# Mutating a minibinder against a DUF192 domain-containing protein

The target is a DUF192 domain-containing protein from Alphaproteobacteria.

Target sequence: MKRLRVAACALFLVTAAACAQQSETPGPSGESVGPNAETEVLTIESANGPVRFNVEIADDENERQHGLMYRSPLPDDRGMLFHFQEPEHASFWMRNTPSSLDIIFIGVDGRILNIAERTTPYSEAPIPATGLTRGVLEIRAGRAAELGIRAGDRVRHRIFPG

Starting binder sequence: SEIEMFRADMNEQLRRGYMDEEQAIEAAINFAKIIFGGEPDISREELEELARRFILGDDEEAERAAAELKRQFARSQ

Predicted complex (target, then binder):
Amino acid sequence: MKRLRVAACALFLVTAAACAQQSETPGPSGESVGPNAETEVLTIESANGPVRFNVEIADDENERQHGLMYRSPLPDDRGMLFHFQEPEHASFWMRNTPSSLDIIFIGVDGRILNIAERTTPYSEAPIPATGLTRGVLEIRAGRAAELGIRAGDRVRHRIFPG
Amino acid sequence: SEIEMFRADMNEQLRRGYMDEEQAIEAAINFAKIIFGGEPDISREELEELARRFILGDDEEAERAAAELKRQFARSQ
């Protein structure tokens, strides 16, 4: 009755909170995704060869106070990786997201399920994964197309066992 | 302000080619619904024209458009 559906549908609120929420800084741009953020290497095996991103990891459901931050677009080599410790049929939206993004849904086997390219900021339209999702990678808008990243490509990172 | 930061963010992304004008206009309408609430009692076309002036106009035109958007949403309260 209730919590399961909310969990399946509501997890897509995590982008701003996972991206670099610092609840002690209510200022306009105090939150920074700067060079001091801890990142891990994630590799996508595209048809054009391996592509690497430095990703920040979001492991927890985060229902933090939204509206505490606004962000510039991500650098070309940066991303945010949302980890679903128990895979689920993820659905994301852009409600509190000021930057257009490419949203890459990654299945339990570490292969890309589907990609929502160039998402519209602040949209409340749900963006569903096409299957059970272990991770969601957000990168700046247009980057997936520039690099030839496609559904079915293998993603290598510690959250995708082999 | 939050409104000024939003406009700057949209114009930077337009400048970089990360979205097109139609997306920025839609984002402005989405943003207005979130921060002001409700739906204004004007046509979608009129709302899009205000959002276009807010995003693409010069600073004076954008300021007037933002004030008009705020007024339209306040009336629907």

All structures here are computed rather than measured, so every effect on binding is a prediction.

Variant 1. Met19Ile changes a binder loop residue that rests against the target's Pro121. With this mutation, predicted binding rises, and the variant becomes the current lead. Ile19 still meets Pro121. Elsewhere, binder Tyr18 gains target Ala141 but loses its backbone hydrogen bond to Arg118, while binder Gln13 and Ile34 let go of target Pro73 and Arg95, respectively. These contacts do not explain the gain, though the stiffer, branched isoleucine may steady the loop.

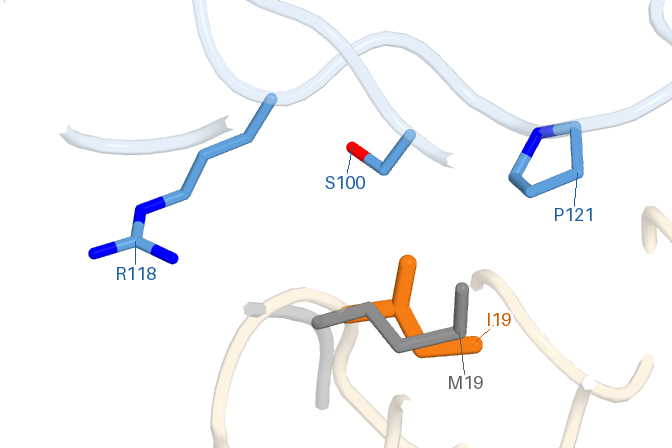
Met19Ile beside target Ser100, Arg118 and Pro121, with the old side chain gray, the new one orange and target residues blue. Dashes in these pictures mark polar contacts in a single prediction; the text follows the consensus of the predictions, so the two can differ.

Variant 2. Gln13Ile and Arg16Lys alter helix 1, and Ala27Glu alters helix 2. Gln13 hydrogen-bonds to the target backbone at Pro98 and Ser100 and touches Ser99, Arg16 grazes target Pro73, and Ala27 sits against target Pro121. Together the mutations make predicted binding much weaker, and none is kept. The binder can no longer be placed reliably, so its new contacts are unknown. Isoleucine cannot supply glutamine's side-chain hydrogen bonds, and glutamate brings bulk and charge up to a proline ring; either could be responsible.

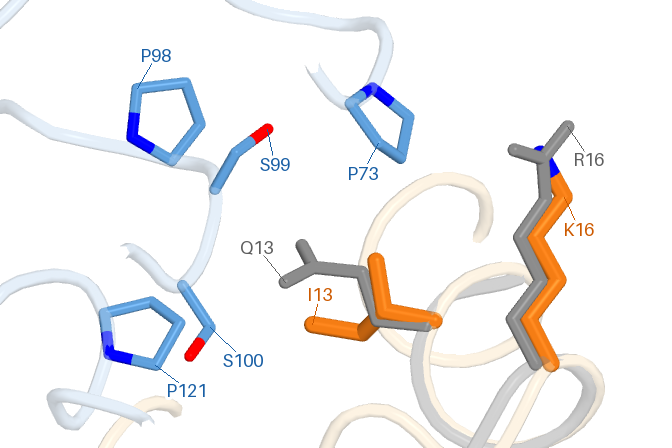
Gln13Ile and Arg16Lys laid onto the earlier design's pose, near target Pro73, Pro98, Ser99 and Ser100.

Variant 3. Tyr18Trp and Phe31Glu replace two aromatic residues. In the binder's loop, Tyr18 lies against target Pro73, Arg140 and Ala141, while Phe31 on helix 2 meets target Tyr122. The modelled effect is a far looser hold, so the current lead stands. No dependable arrangement of the complex emerges. Glutamate is probably a poor partner for the tyrosine ring, and tryptophan may be too large for its site.

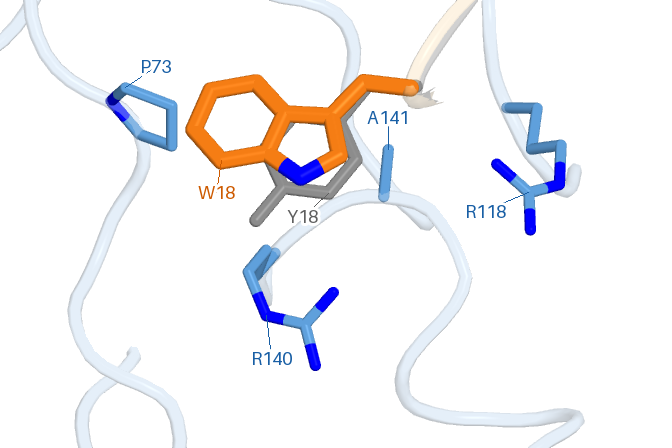
Tyr18Trp laid onto the earlier design's pose, with target Pro73, Arg118, Arg140 and Ala141.

Variant 4. Asp9Leu replaces a helix 1 residue that forms a salt bridge with target Arg71, and Ile34Arg replaces a helix 2 residue touching target Tyr122. Incorporating both is predicted to boost affinity, and they join the current lead. Leu9 nestles against target Arg71, Pro73 and Pro98. Arg34 keeps the Tyr122 contact and hydrogen-bonds to target Asn96, while binder Tyr18 loses target Ala141. Leucine plausibly suits the nonpolar proline rings, and arginine offers a polar group that isoleucine lacks, but the credit cannot be divided.

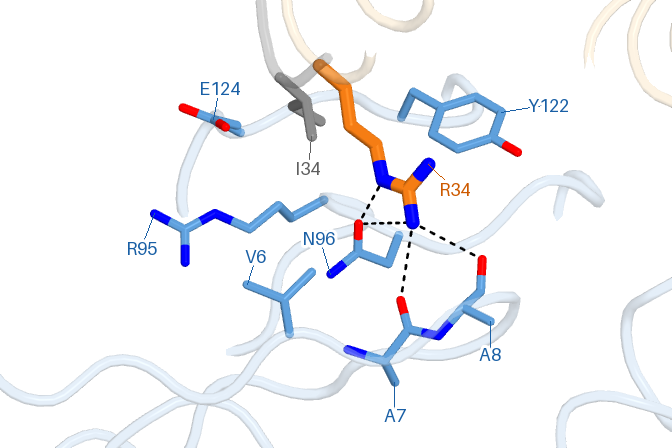
Ile34Arg with target residues including Arg95, Asn96, Tyr122 and Glu124.

Variant 5. Glu12Trp in helix 1 comes with Gly17Tyr in the loop. Glu12 only brushes target Pro73, and Gly17 has similarly faint contact with target Arg118. Given this pair, computed binding drops sharply, and both are set aside. Trp12 does settle against Pro73, while Tyr17 hardly reaches Arg118, so the contacts leave the loss unexplained. Glycine allows backbone angles that strain other residues, and the loop may need that freedom.

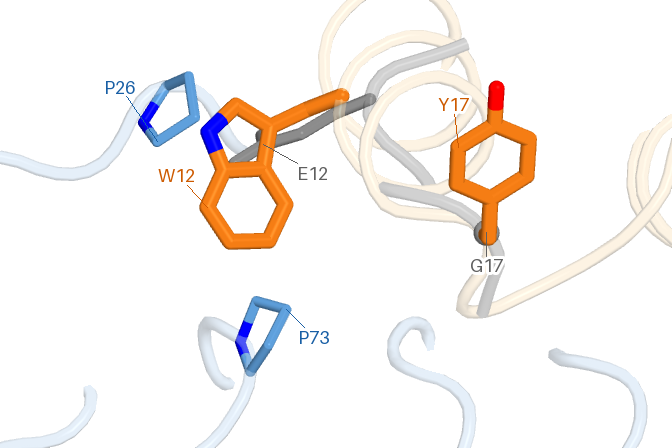
Glu12Trp and Gly17Tyr with target Pro26 and Pro73.

Variant 6. Met5Phe and Met10Gln fall in helix 1, and Leu56Phe in helix 3. Met5 skims target Arg71, Met10 touches target Pro121, and Leu56 has no lasting contact with the target. The mutations make predicted binding stronger, and all three enter the current lead. Phe5 lies against target Arg71 and Pro98, Gln10 hydrogen-bonds to the Pro98 backbone, and Phe56 stays out of the interface. Binder Asn30 gains a hydrogen bond to the backbone of target Pro121, while binder Leu9 loses target Arg71. The broad ring and added hydrogen bonds could each help, although no mutation is tested alone.

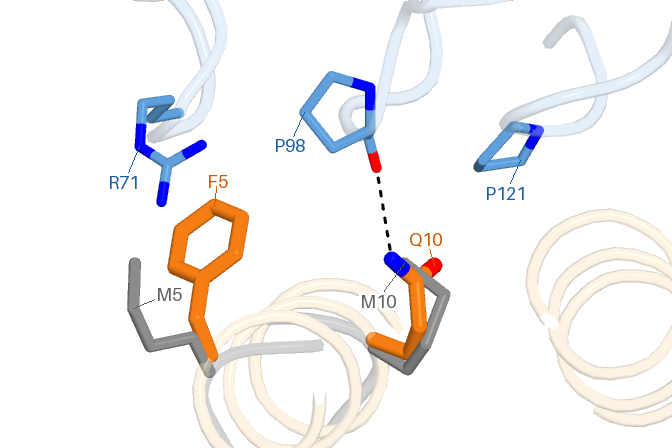
Met5Phe and Met10Gln with target Arg71, Pro98 and Pro121.

Variant 7. Gln10Arg and Gln13Ile replace the helix 1 glutamines that hydrogen-bond to the backbone of target Pro98; Gln13 also bonds to target Ser100 and touches Ser99. The binder's predicted hold becomes far looser, and the current lead is unchanged. Modelling yields no trustworthy placement. A likely reason is that the exposed backbone of this target loop needs well-positioned amide partners, which neither a long arginine nor a nonpolar isoleucine reproduces.

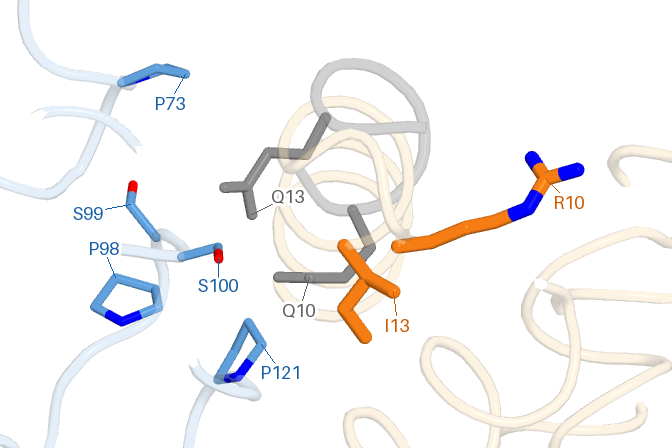
Gln10Arg and Gln13Ile laid onto the earlier design's pose, near target Pro98, Ser99, Ser100 and Pro121.

Variant 8. Phe5Asp, Leu9Tyr and Tyr18Phe span helix 1 and the loop. Phe5 covers target Arg71 and Pro98, and Leu9 covers target Pro73 and Pro98. Tyr18 touches target Pro73 and Arg140, with a backbone hydrogen bond to Arg118. Incorporating these mutations is expected to reduce affinity greatly, and they are dropped. The binder docks differently: Asp5 grazes target His66, and Tyr9 meets target Glu63 and His66 and hydrogen-bonds to the Gly67 backbone. Phe18 meets target Glu38 and Glu56, with a backbone hydrogen bond to Arg71. The move suggests that the original nonpolar fit has been disrupted.

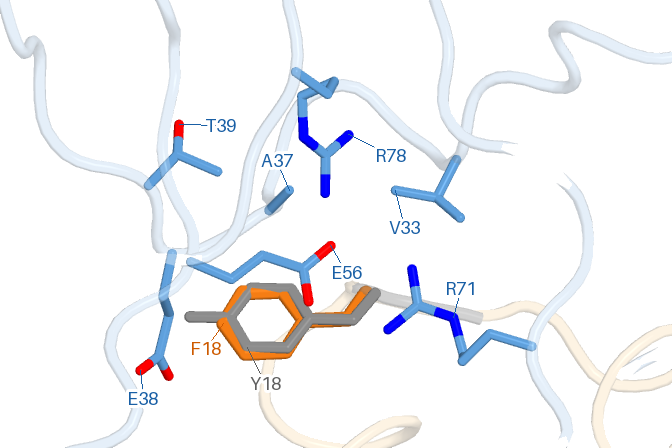
Tyr18Phe, with the old binder laid onto the new pose, near target Glu38, Glu56 and Arg71.

Variant 9. Gln13Ser shortens the helix 1 side chain that touches target Ser99 and bonds to the backbone on either side of it. Predicted binding drops steeply, so Gln13 stays. Ser13 makes no consistent contact with the target. Serine can form hydrogen bonds but is apparently too short to do so here. This single mutation suggests that the position needs reach as well as polarity, which also fits both variants containing Gln13Ile.

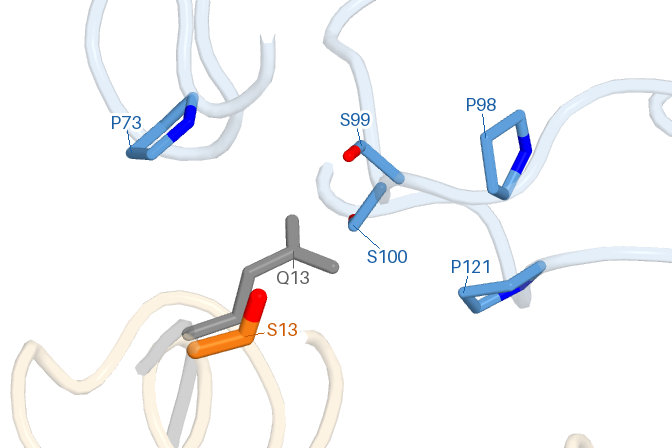
Gln13Ser with target Pro73, Pro98, Ser99, Ser100 and Pro121.

Variant 10. Phe6Ile, Ala27Leu and Phe31Asn involve helices 1 and 2. Both phenylalanines lean on target Tyr122, and Ala27 on neighboring Pro121. The combination makes computed binding much weaker and is not carried forward. The bound position is too uncertain to read contacts from. Removing the rings around Tyr122 may cost packing, while leucine may crowd Pro121.

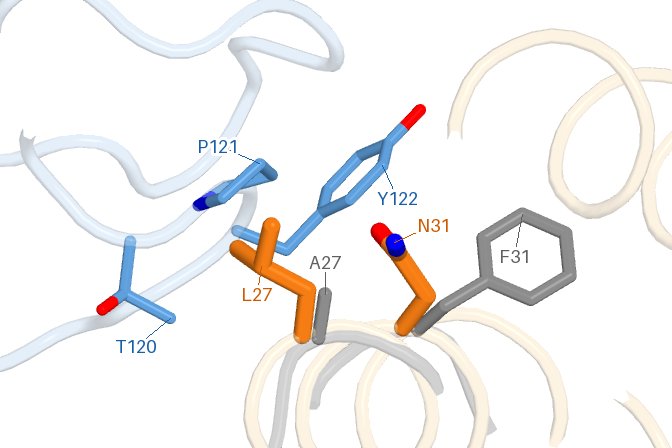
Ala27Leu and Phe31Asn laid onto the earlier design's pose, with target Thr120, Pro121 and Tyr122.

Variant 11. Gly17Glu adds a side chain to a loop residue whose backbone, in the current lead, hydrogen-bonds to target Arg118. The predicted effect is a much looser hold, and glycine is retained. The model finds no convincing way to seat the binder. Although glutamate might seem a natural partner for arginine, this result and variant 5 both fit the idea that the loop's shape depends on glycine.

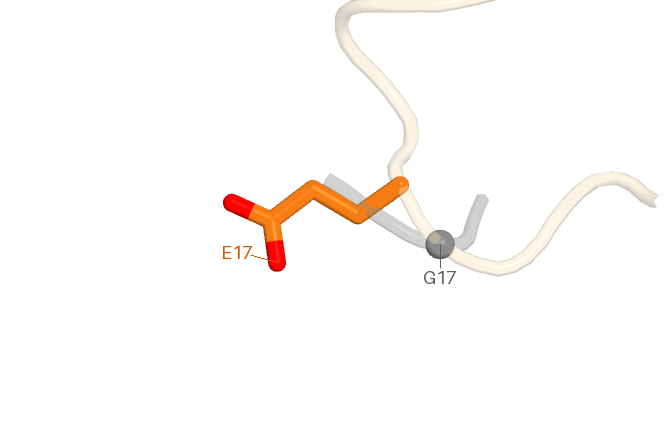
Gly17Glu laid onto the earlier design's pose, with no target residue close enough to be drawn.

Variant 12. Tyr18Arg, Glu26Met and Phe31Tyr alter the loop and helix 2. Tyr18 engages target Pro73, Arg140 and Arg118, Glu26 rests on target Thr120, and Phe31 on target Tyr122. Incorporating the three is predicted to reduce affinity severely, so the current lead remains. No reliable complex is obtained. Arg18 could be repelled by the target's arginines, and the hydroxyl of Tyr31 may lack room, but the cause is not isolated.

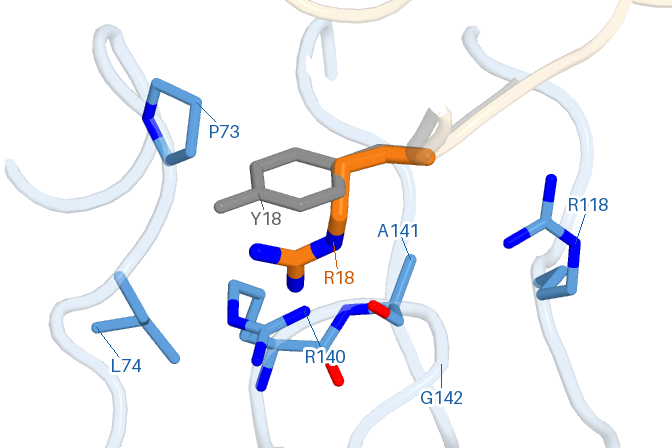
Tyr18Arg laid onto the earlier design's pose, near target Pro73, Arg118, Arg140 and Ala141.

Variant 13. Ala27Phe puts a ring where a methyl group on helix 2 meets target Pro121. Modelled binding drops a long way, and Ala27 is kept. The binder's placement becomes uncertain. Since variants carrying glutamate or leucine here also fare poorly, the simplest inference is that the helix passes too close to the target to fit a large side chain.

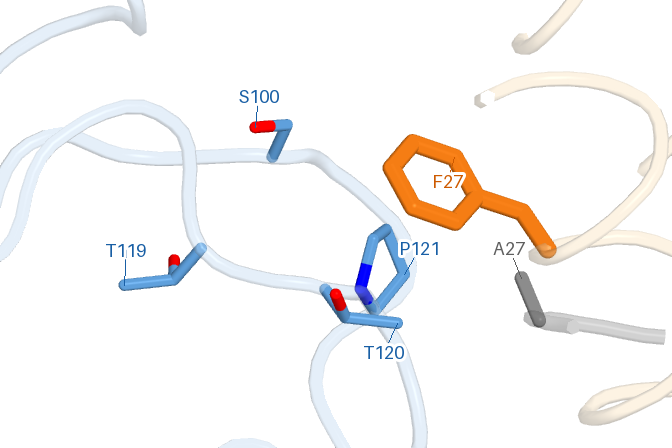
Ala27Phe with target Ser100, Thr119, Thr120 and Pro121.

Variant 14. Glu2Tyr replaces a residue near the start of helix 1 that forms a salt bridge with target Arg71. The mutation makes predicted binding far weaker and is discarded. There is no well-defined complex to inspect. Tyrosine cannot replace the negative charge, which may anchor this end of the helix, particularly now that binder Asp9 is gone.

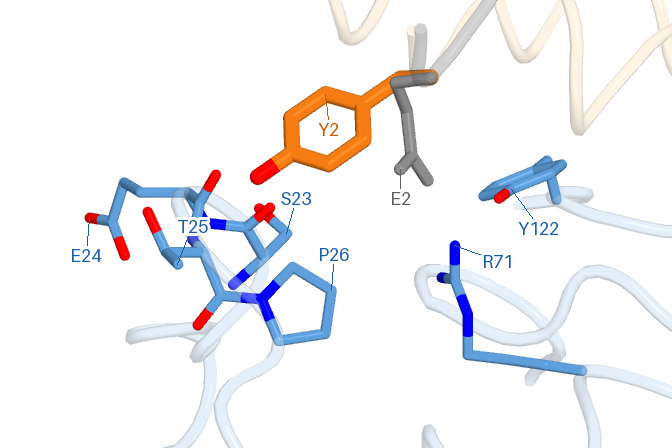
Glu2Tyr laid onto the earlier design's pose, with target residues including Glu24, Arg71 and Tyr122.

Variant 15. Ala8Arg changes a helix 1 residue with no regular target contact, and Tyr18Glu changes the loop residue engaging target Pro73, Arg140 and Arg118. The computed hold is looser, though the loss is less drastic than in the earlier setbacks, and neither mutation is kept. Arg8 finds no steady partner. Glu18 forms a salt bridge with target Arg140, touches Ala141 and makes a backbone hydrogen bond to Ser100. Target Pro73 gains binder Arg16 but loses binder residues 9 and 18. Perhaps the new charge pair cannot repay the lost nonpolar contact.

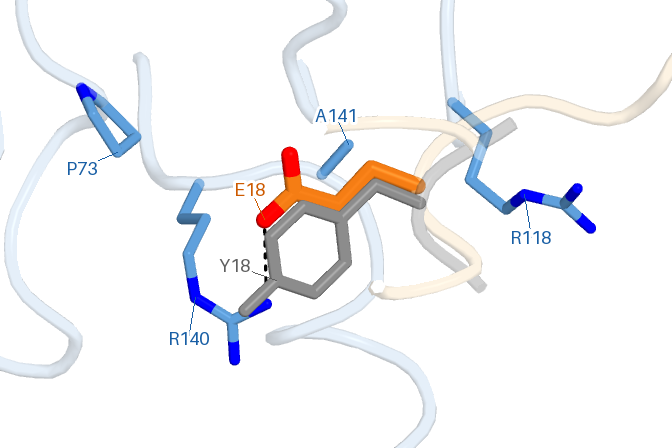
Tyr18Glu with target Pro73, Arg118, Arg140 and Ala141.

Variant 16. Gln23Glu, Asn30Ala and Arg34Tyr all lie on helix 2. Gln23 hydrogen-bonds to target Thr120 and the Arg118 backbone, Asn30 bonds to the backbone of target Pro121 and touches Tyr122, and Arg34 bonds to target Asn96. Incorporating them is expected to reduce affinity markedly, and the current lead stands. Glu23 lies against Arg118 and forms a salt bridge with it, Ala30 retains only Tyr122, and Tyr34 bonds to Asn96 while touching it and Tyr122. Binder Arg16 gains target Pro73, but binder Gln13 and Gly17 lose their hydrogen bonds to target Pro98 and Arg118, respectively. The lost hydrogen bonds probably outweigh the additions.

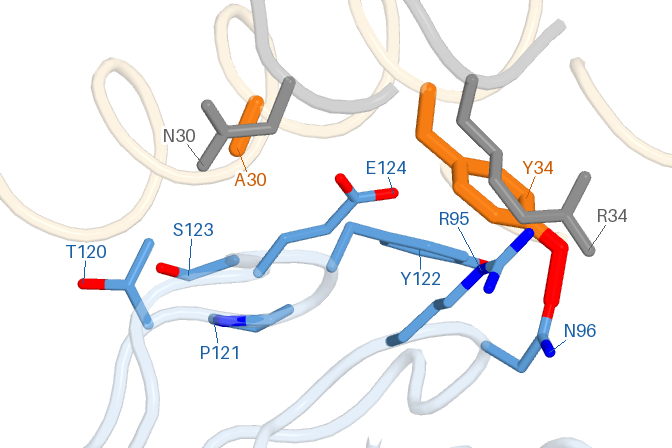
Arg34Tyr and Asn30Ala near target Arg95, Asn96, Pro121 and Tyr122.

The best design overall is variant 6, which carries Met5Phe, Asp9Leu, Met10Gln, Met19Ile, Ile34Arg and Leu56Phe. It is predicted to bind far better than the starting binder, and its interface is modelled with confidence.

Final binder sequence: SEIEFFRALQNEQLRRGYIDEEQAIEAAINFAKRIFGGEPDISREELEELARRFIFGDDEEAERAAAELKRQFARSQ

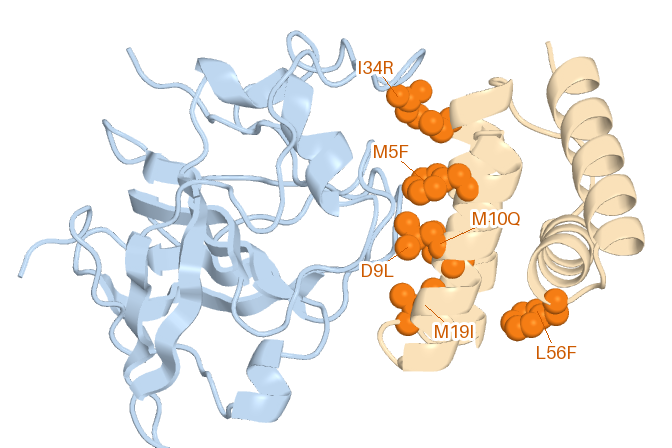
The final complex, with the target pale blue, the binder pale orange and side chains that differ from the start as orange spheres.

The predictions favor a binder that hydrogen-bonds to the backbone of the target's loops while covering their prolines and Tyr122. Binder Gln10, Gln13, Gln23 and Asn30 supply neutral amides for that backbone, with the clearest evidence for Gln13, and Arg34 reaches target Asn96. Binder Phe5, Leu9 and Tyr18 provide nonpolar surface around target Pro73 and Pro98, while binder Phe6 and Phe31 meet target Tyr122, though these preferences rest on combined mutations. Single mutations support an acidic Glu2 opposite target Arg71, a flexible Gly17 in the loop, and a branched Ile19 and small Ala27 against target Pro121.

The predictions argue against shortening binder Gln13, replacing Gly17, enlarging Ala27 or giving up the charge of Glu2. More tentatively, they disfavor swapping the interface's aromatic rings for charged groups, or trading hydrogen bonds to the target's backbone for a salt bridge.